A binder for this site on gamma-glutamylcyclotransferase from Ruficoccus faced a mixed chemical problem. Aromatic rings and prolines lay beside glycine-rich loops with exposed backbone, and charges of both signs were scattered around them. An antibody Fv had to cover the greasy parts while leaving the polar ones with suitable partners. The structures and binding effects described here all came from computer prediction, and none was measured.

The target sequence: MRVFVYGTLKPGGFYWPRYAEGKVTAHQPARTRGLLYHLPAGYPALTEGEGWARGTLLTLKDEAALAGFDELEGYRIGRPPEQNDYQRRKVECEDEHGNSLGPVWAYLMLPEKVREMGGIRIHADTWTGPPV

The starting Fv: VH: QVQLQQSDAELVKPGASVKISCKASGYSLTNYEIHWVKQKPEQGLEWIGYILASRDIIKYNEKFKGKATLTADKSSSTAYMQLNSLTSEDSAVYFCKMMPIDYWGQGTTLTVSS VL: DIVMTQSQKFMSTSLGNRVSVTCKASQNAGNYLAWFQQKPGQSPKTLIYSASNRFSGVPDRFTGSGSGTDFTLTINNVQSEDLAEYFCQQLYSLPYTFGGGTKLEIK

Here is the predicted structure of the unmutated complex.
């Protein structure tokens, strides 16, 4: 199970100790295509589009770890996308040198929901945490 | 700036229950963790638990299970803590705070007096 | 449970001095540690998160350091408004325990 994360689930992120630590067997810097936003609620969102988002590719121990991520991200299998907070999708992921890491899971938000939540476009390719 | 407004001080009798509220101004509270903290006079701070209402996640310090019940009303952006079977040991100032953006409410003083 | 110990309950200093408040964790807490300031009759105010990052609006004379089990809050050039109690809290594992506090007195 491999998941690209770009927000609070990155190593050192706010939710790492609760959801990722002890459940991640490997991780490396990575990037994917998409448009990155900051939500005033204090966490990021990624939408489809032409742009880049940098983050971390995680290798998860088992499906229970992935289910924990789904819970945190407000995703449920079979629920209509507009009822989820994030939609878990396969994305193409690259290492820092542009080499393919293949398709991996990532959590994306519908553009309409980003707009409704007051998302602010991040033109840099990295979310660095909530402003405090 | 987000501000957390807690309900007014309470004076209650032993054995009663009380429900303390915490409301965020200008933002939806349901997408943040709302943590609750107890402070008795001249004593340290004790972490009670948190609620993340948008995910139906509630975690308690084991010490407060059965004493505290955390809820939230998404439509009013208000979190609540109910304290049951009150004794004088429950007399304290209770704070809410939101995470990961670490802002504190003003505190609610609870006095349990016979 | 991770026990957080602030061994100095009281500290006294003079204006302009440098003071260090320590906090020790009974188990590894990584860098998931926050420092709070509480003045009499007020709610706590966050100073430091993630062991070393200043919260918005906190003067740069407050610095946090350490990781794992040993953490320090340093106040340089102590000002009269720094009269307060200082608490640490670990945010690594449930329950999220606090240190016992250190009261800073300014002569």

Numbering runs sequentially along each chain. Antibody residues are labelled heavy or light, and unlabelled residues belong to the target. Each step was compared with the parent sequence, the best design up to that point.

The first step, heavy E33→Y, replaced a CDR-H1 glutamate that lay against F14 and Y15, hydrogen-bonded to Y15 and formed a salt bridge with R18. The variant was expected to be a much weaker binder and was dropped. It could not be placed on the target with confidence. Tyrosine probably cost the charge pairing while adding awkward bulk.

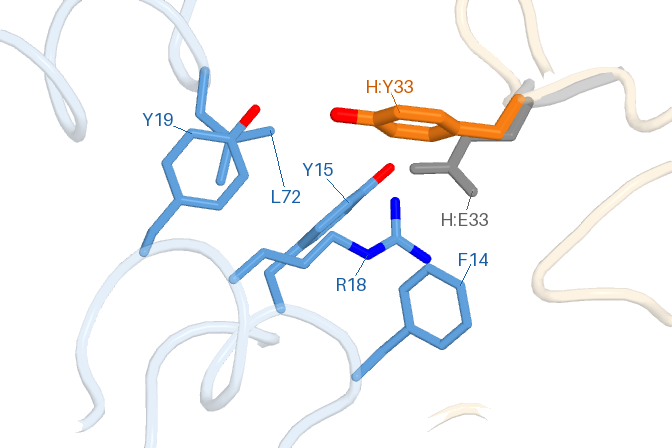
Heavy E33→Y, overlaid on the parent's pose near F14, Y15 and R18, with the old side chain gray, the new one orange and target residues blue. These views use one predicted model apiece and draw its polar contacts as dashes; only those that persist from model to model count as bonds in the text.

Light Y96→F removed the hydroxyl from a CDR-L3 ring that both hydrogen-bonded to R18 and rested against it. This was expected to give a stronger binder, and it became the parent sequence. The phenylalanine still lay against R18, although heavy Y50 no longer did. With heavy E33 and heavy Y50 already offering the arginine polar partners, a plain ring may have suited the spot better.

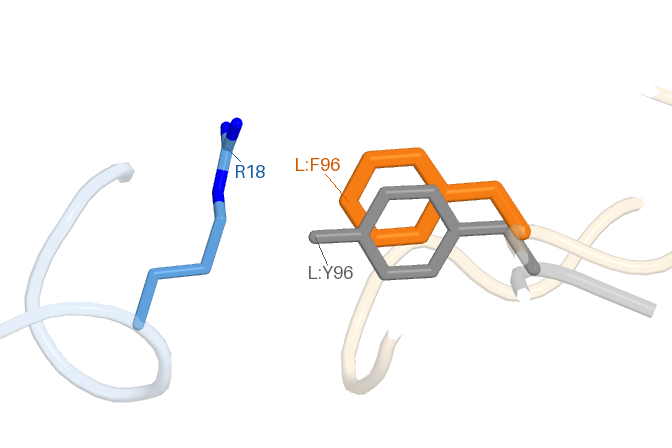
Light Y96→F beside R18.

In CDR-H3, heavy I101→V shortened a side chain that contacted G42 and P130. Expected binding stayed about the same, and isoleucine was kept. Valine only grazed P40, A41 and G42, suggesting that the contact with P130 contributed little.

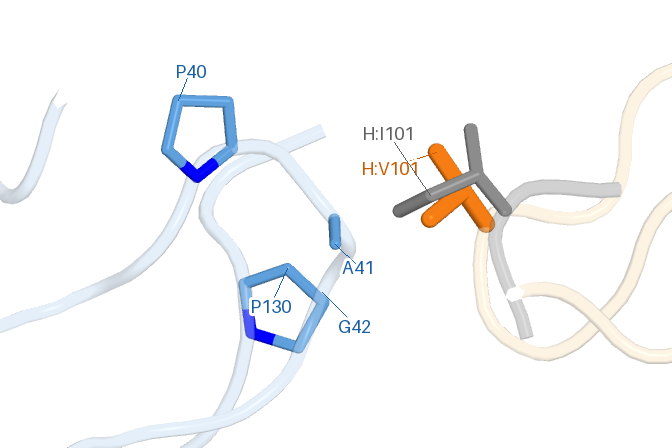
Heavy I101→V among P40, A41, G42 and P130.

Next came heavy L52→F, at a CDR-H2 leucine that just brushed Y15 and L72. The result was expected to be a much stronger binder and took over as parent. The ring itself only skimmed Y15, Y43 and L72, which hardly explained the gain. Elsewhere, heavy N31 gained a backbone hydrogen bond to Y43 and contact with M117, and heavy D56 paired with R76, while some contacts with F14, P40 and G74 faded. The larger residue may have changed how the loops settled.

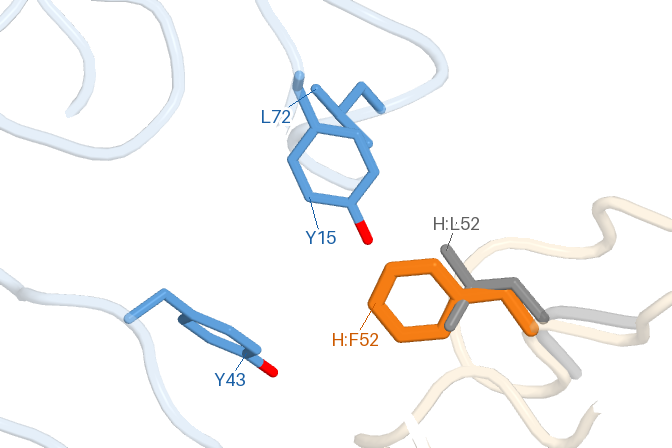
Heavy L52→F near Y15, Y43 and L72.

Light Y32→E altered a CDR-L1 tyrosine that covered G12, G13, F14 and P17 and hydrogen-bonded to the glycines' backbone. A much weaker binder was expected, so the tyrosine stayed. No reliable pose emerged. Glutamate lacks a broad face to lay over this loop, and its charge would likely sit poorly near backbone carbonyls.

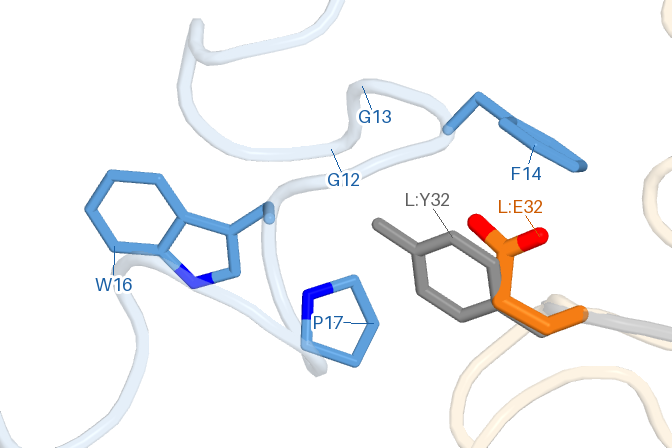
Light Y32→E, overlaid on the parent's pose at G12, G13, F14 and P17.

The CDR-L3 tyrosine changed by light Y92→N leaned on P17 and E21 and hydrogen-bonded to the latter. This variant was expected to be a weaker binder and was set aside. Asparagine scarcely reached either residue, light Y32 lost its hold on G13, and the salt bridge to R76 disappeared. The short amide probably left too much of this patch uncovered.

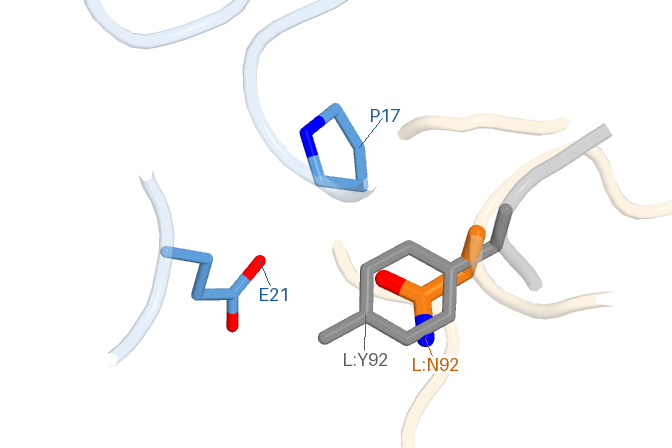
Light Y92→N next to P17 and E21.

Heavy R55→N took out a CDR-H2 arginine that ran along L72, E73 and D85, with a hydrogen bond to the L72 backbone and a salt bridge to D85. The expectation was a far weaker binder, and arginine was retained. Asparagine bonded to the backbone of E71 and L72, and heavy S54 bonded to D85, but the salt bridges to D85 and R76 were gone. Neutral hydrogen bonds apparently could not replace a long, positive side chain on this acidic surface.

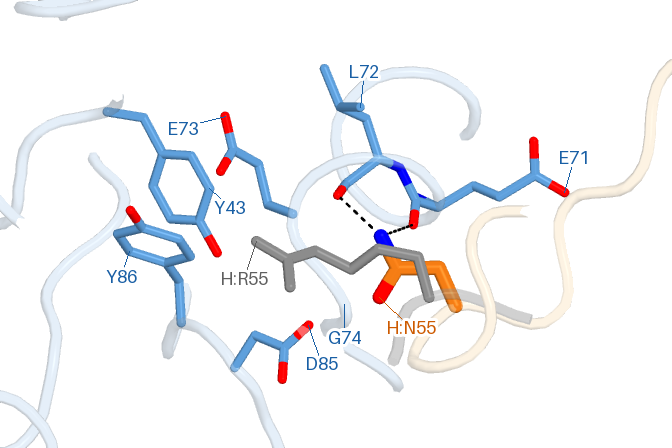
Heavy R55→N with E71, L72, E73 and D85.

A combined step followed, heavy F52→M + heavy S54→K + heavy P100→S. The phenylalanine had lightly touched Y15, Y43 and L72, the serine had brushed D85, and the CDR-H3 proline had rested on F14. Together the swaps were expected to make a much weaker binder, and none was kept. Methionine only grazed Y15, lysine paired with D85 but approached the like-charged K113, and the new serine bonded to the A41 backbone instead of covering F14. Heavy N31 also lost Y43 and M117. Poorer packing may have outweighed the polar gains, though no single swap could be blamed.

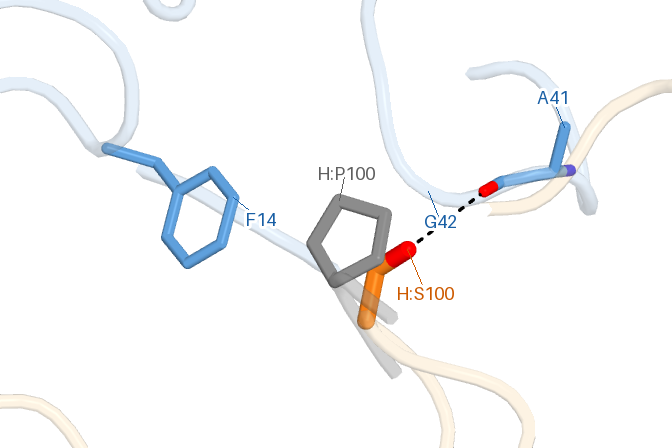
Heavy P100→S near F14, A41 and G42.

Heavy Y32→W + heavy S54→D + light Y32→Q changed, respectively, a CDR-H1 ring on A41, the serine near D85 and the ring over the G12 loop. This combination was expected to be a weaker binder and was discarded. Tryptophan reached both P40 and A41, but aspartate put negative charge beside D85. Glutamine preserved the bonds to the G12 and G13 backbone without the ring's packing. Either the repulsion or the lost cover could have been responsible.

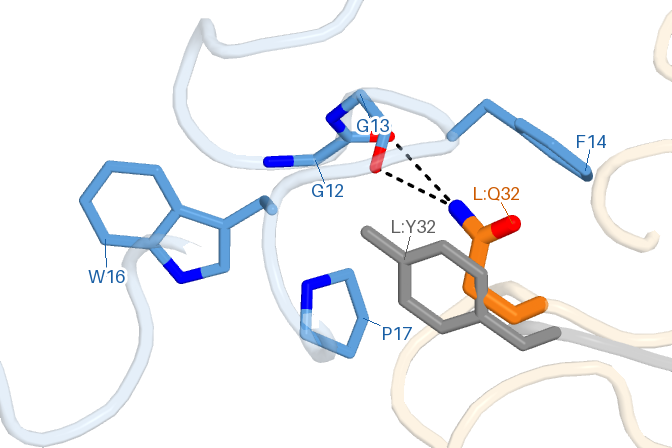
Light Y32→Q beside G12, G13, F14 and P17.

In heavy N31→Y + heavy Y32→N + heavy M99→L, the outgoing asparagine had contacted M117 and made a backbone hydrogen bond to Y43, the tyrosine had sat on A41, and the methionine on F14. The trio was expected to be a stronger binder and became the new parent. Heavy Y31 kept the old contacts, lay against K113 and hydrogen-bonded to K113 and E116. Heavy N32 added a bond to the A41 backbone, and heavy L99 still covered F14. Heavy S54 and heavy R55 also gained bonds to D85 and Y43, respectively. A better overall fit seemed likely, with the credit impossible to divide.

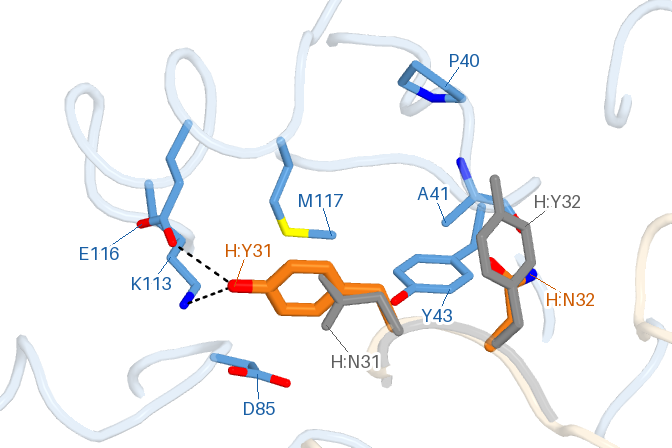
Heavy N31→Y + heavy Y32→N with A41, Y43, K113, E116 and M117.

Heavy N32→E + heavy F52→H + light R54→M replaced the asparagine bonded to A41, the phenylalanine now resting on Y43, and a CDR-L2 arginine at the fringe of V132. The variant was expected to be a much weaker binder, leaving the parent in place. All the new side chains made only glancing contact, and heavy Y31 lost its bond to E116. The heavy swaps looked the likelier culprits, since both gave up close contacts, but they were not tested separately.

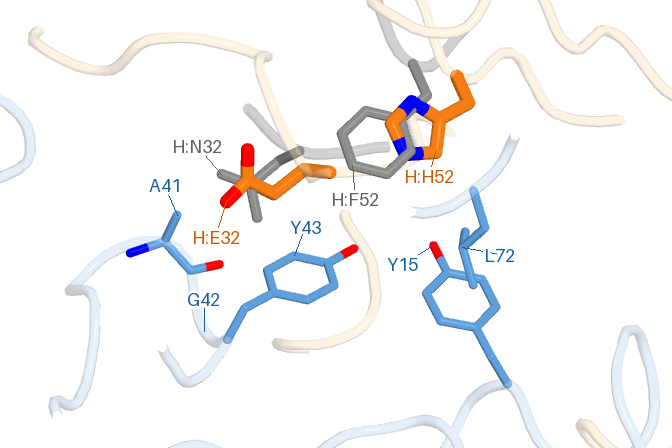
Heavy F52→H + heavy N32→E near Y15, A41 and Y43.

Light Y92→F returned to the tyrosine that lay on P17 and bonded to E21. The variant was expected to bind about as well as the parent and was not adopted. Phenylalanine held on to P17 and let go of E21. Set beside the asparagine result, this suggested that the ring mattered more than the hydroxyl.

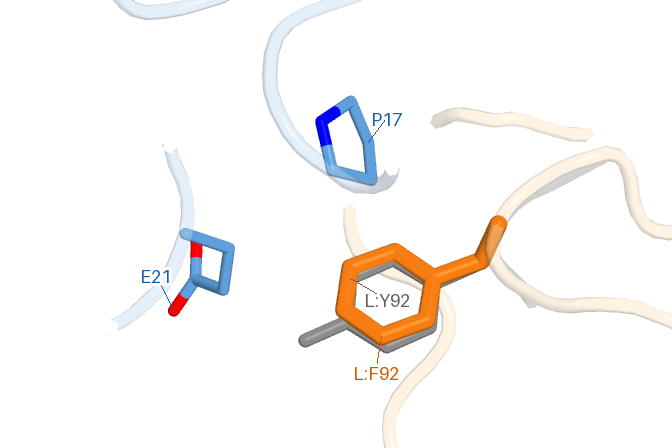
Light Y92→F at P17 and E21.

Heavy D56→T changed a CDR-H2 aspartate that by then only brushed R79. No real change in binding was expected, and aspartate remained. Threonine found no lasting partner, as would fit a position at the rim.

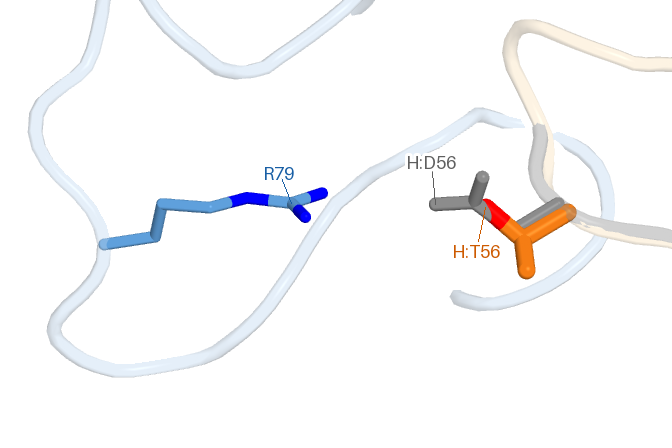
Heavy D56→T near R79.

Light S52→T added a methyl group to a CDR-L2 serine with no consistent target contact. Expected binding was essentially unchanged, so serine stayed. Threonine also stood clear of the target, presumably too distant to matter.

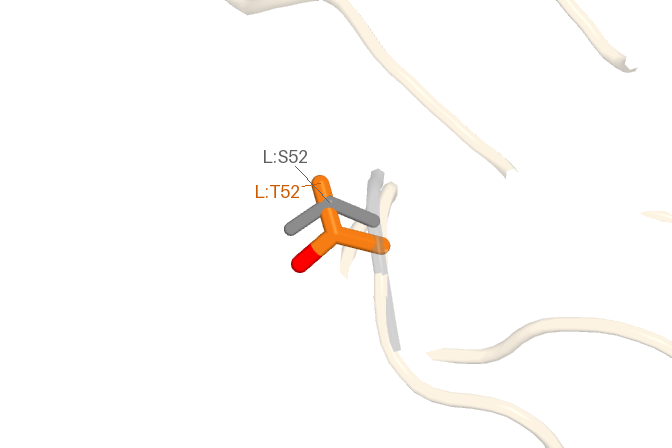
Light S52→T, with no target residue close enough to show.

Heavy Y31→E replaced the tyrosine that contacted Y43, K113, E116 and M117. The variant was expected to be a comparable binder, and the parent was kept. Glutamate retained the backbone bond to Y43 and the M117 contact, and added another bond to Y43. It lost K113 and E116 and came close to the like-charged D85. The shared contacts may therefore have counted for more than the tyrosine's longer reach.

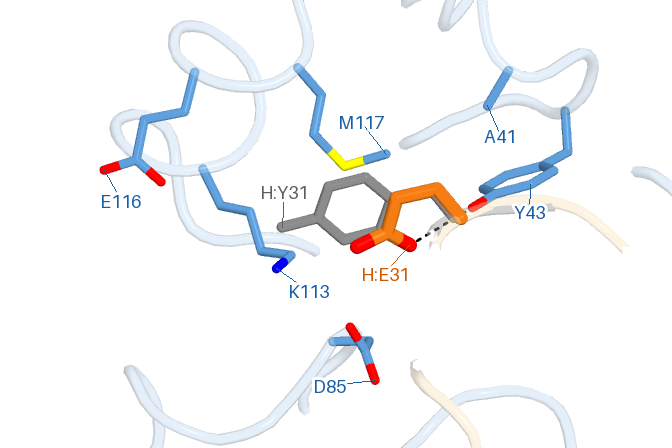
Heavy Y31→E with Y43, D85, K113, E116 and M117.

The best design overall carried heavy N31→Y + heavy Y32→N + heavy L52→F + heavy M99→L + light Y96→F. It had a confidently modelled interface and was expected to be a much stronger binder than the starting Fv.

Its sequence: VH: QVQLQQSDAELVKPGASVKISCKASGYSLTYNEIHWVKQKPEQGLEWIGYIFASRDIIKYNEKFKGKATLTADKSSSTAYMQLNSLTSEDSAVYFCKMLPIDYWGQGTTLTVSS VL: DIVMTQSQKFMSTSLGNRVSVTCKASQNAGNYLAWFQQKPGQSPKTLIYSASNRFSGVPDRFTGSGSGTDFTLTINNVQSEDLAEYFCQQLYSLPFTFGGGTKLEIK

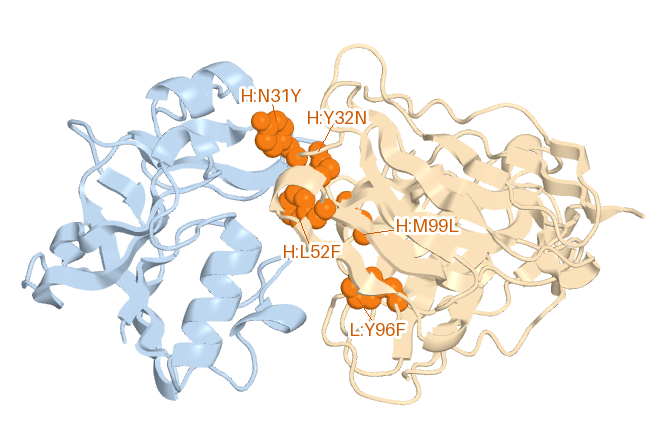
The final complex, with the target pale blue, the binder pale orange and side chains that differ from the start shown as orange spheres.

The predictions favored matched charges at the key positions: glutamate at heavy 33 facing R18, and arginine at heavy 55 facing D85. They favored rings at light 32 over the G12 loop, light 92 on P17, light 96 against R18 and heavy 52 near Y43, with no hydroxyl needed at light 92 or light 96. With less certainty, they supported nonpolar cover for F14 from heavy 99 and heavy 100, and an amide at heavy 32 for the A41 backbone. Heavy 31, heavy 56, heavy 101 and light 52 tolerated the single swaps tried. The changes to avoid were neutralizing those key charges, trading interface rings for smaller polar side chains and, more tentatively, putting either charge at heavy 54, near both D85 and K113.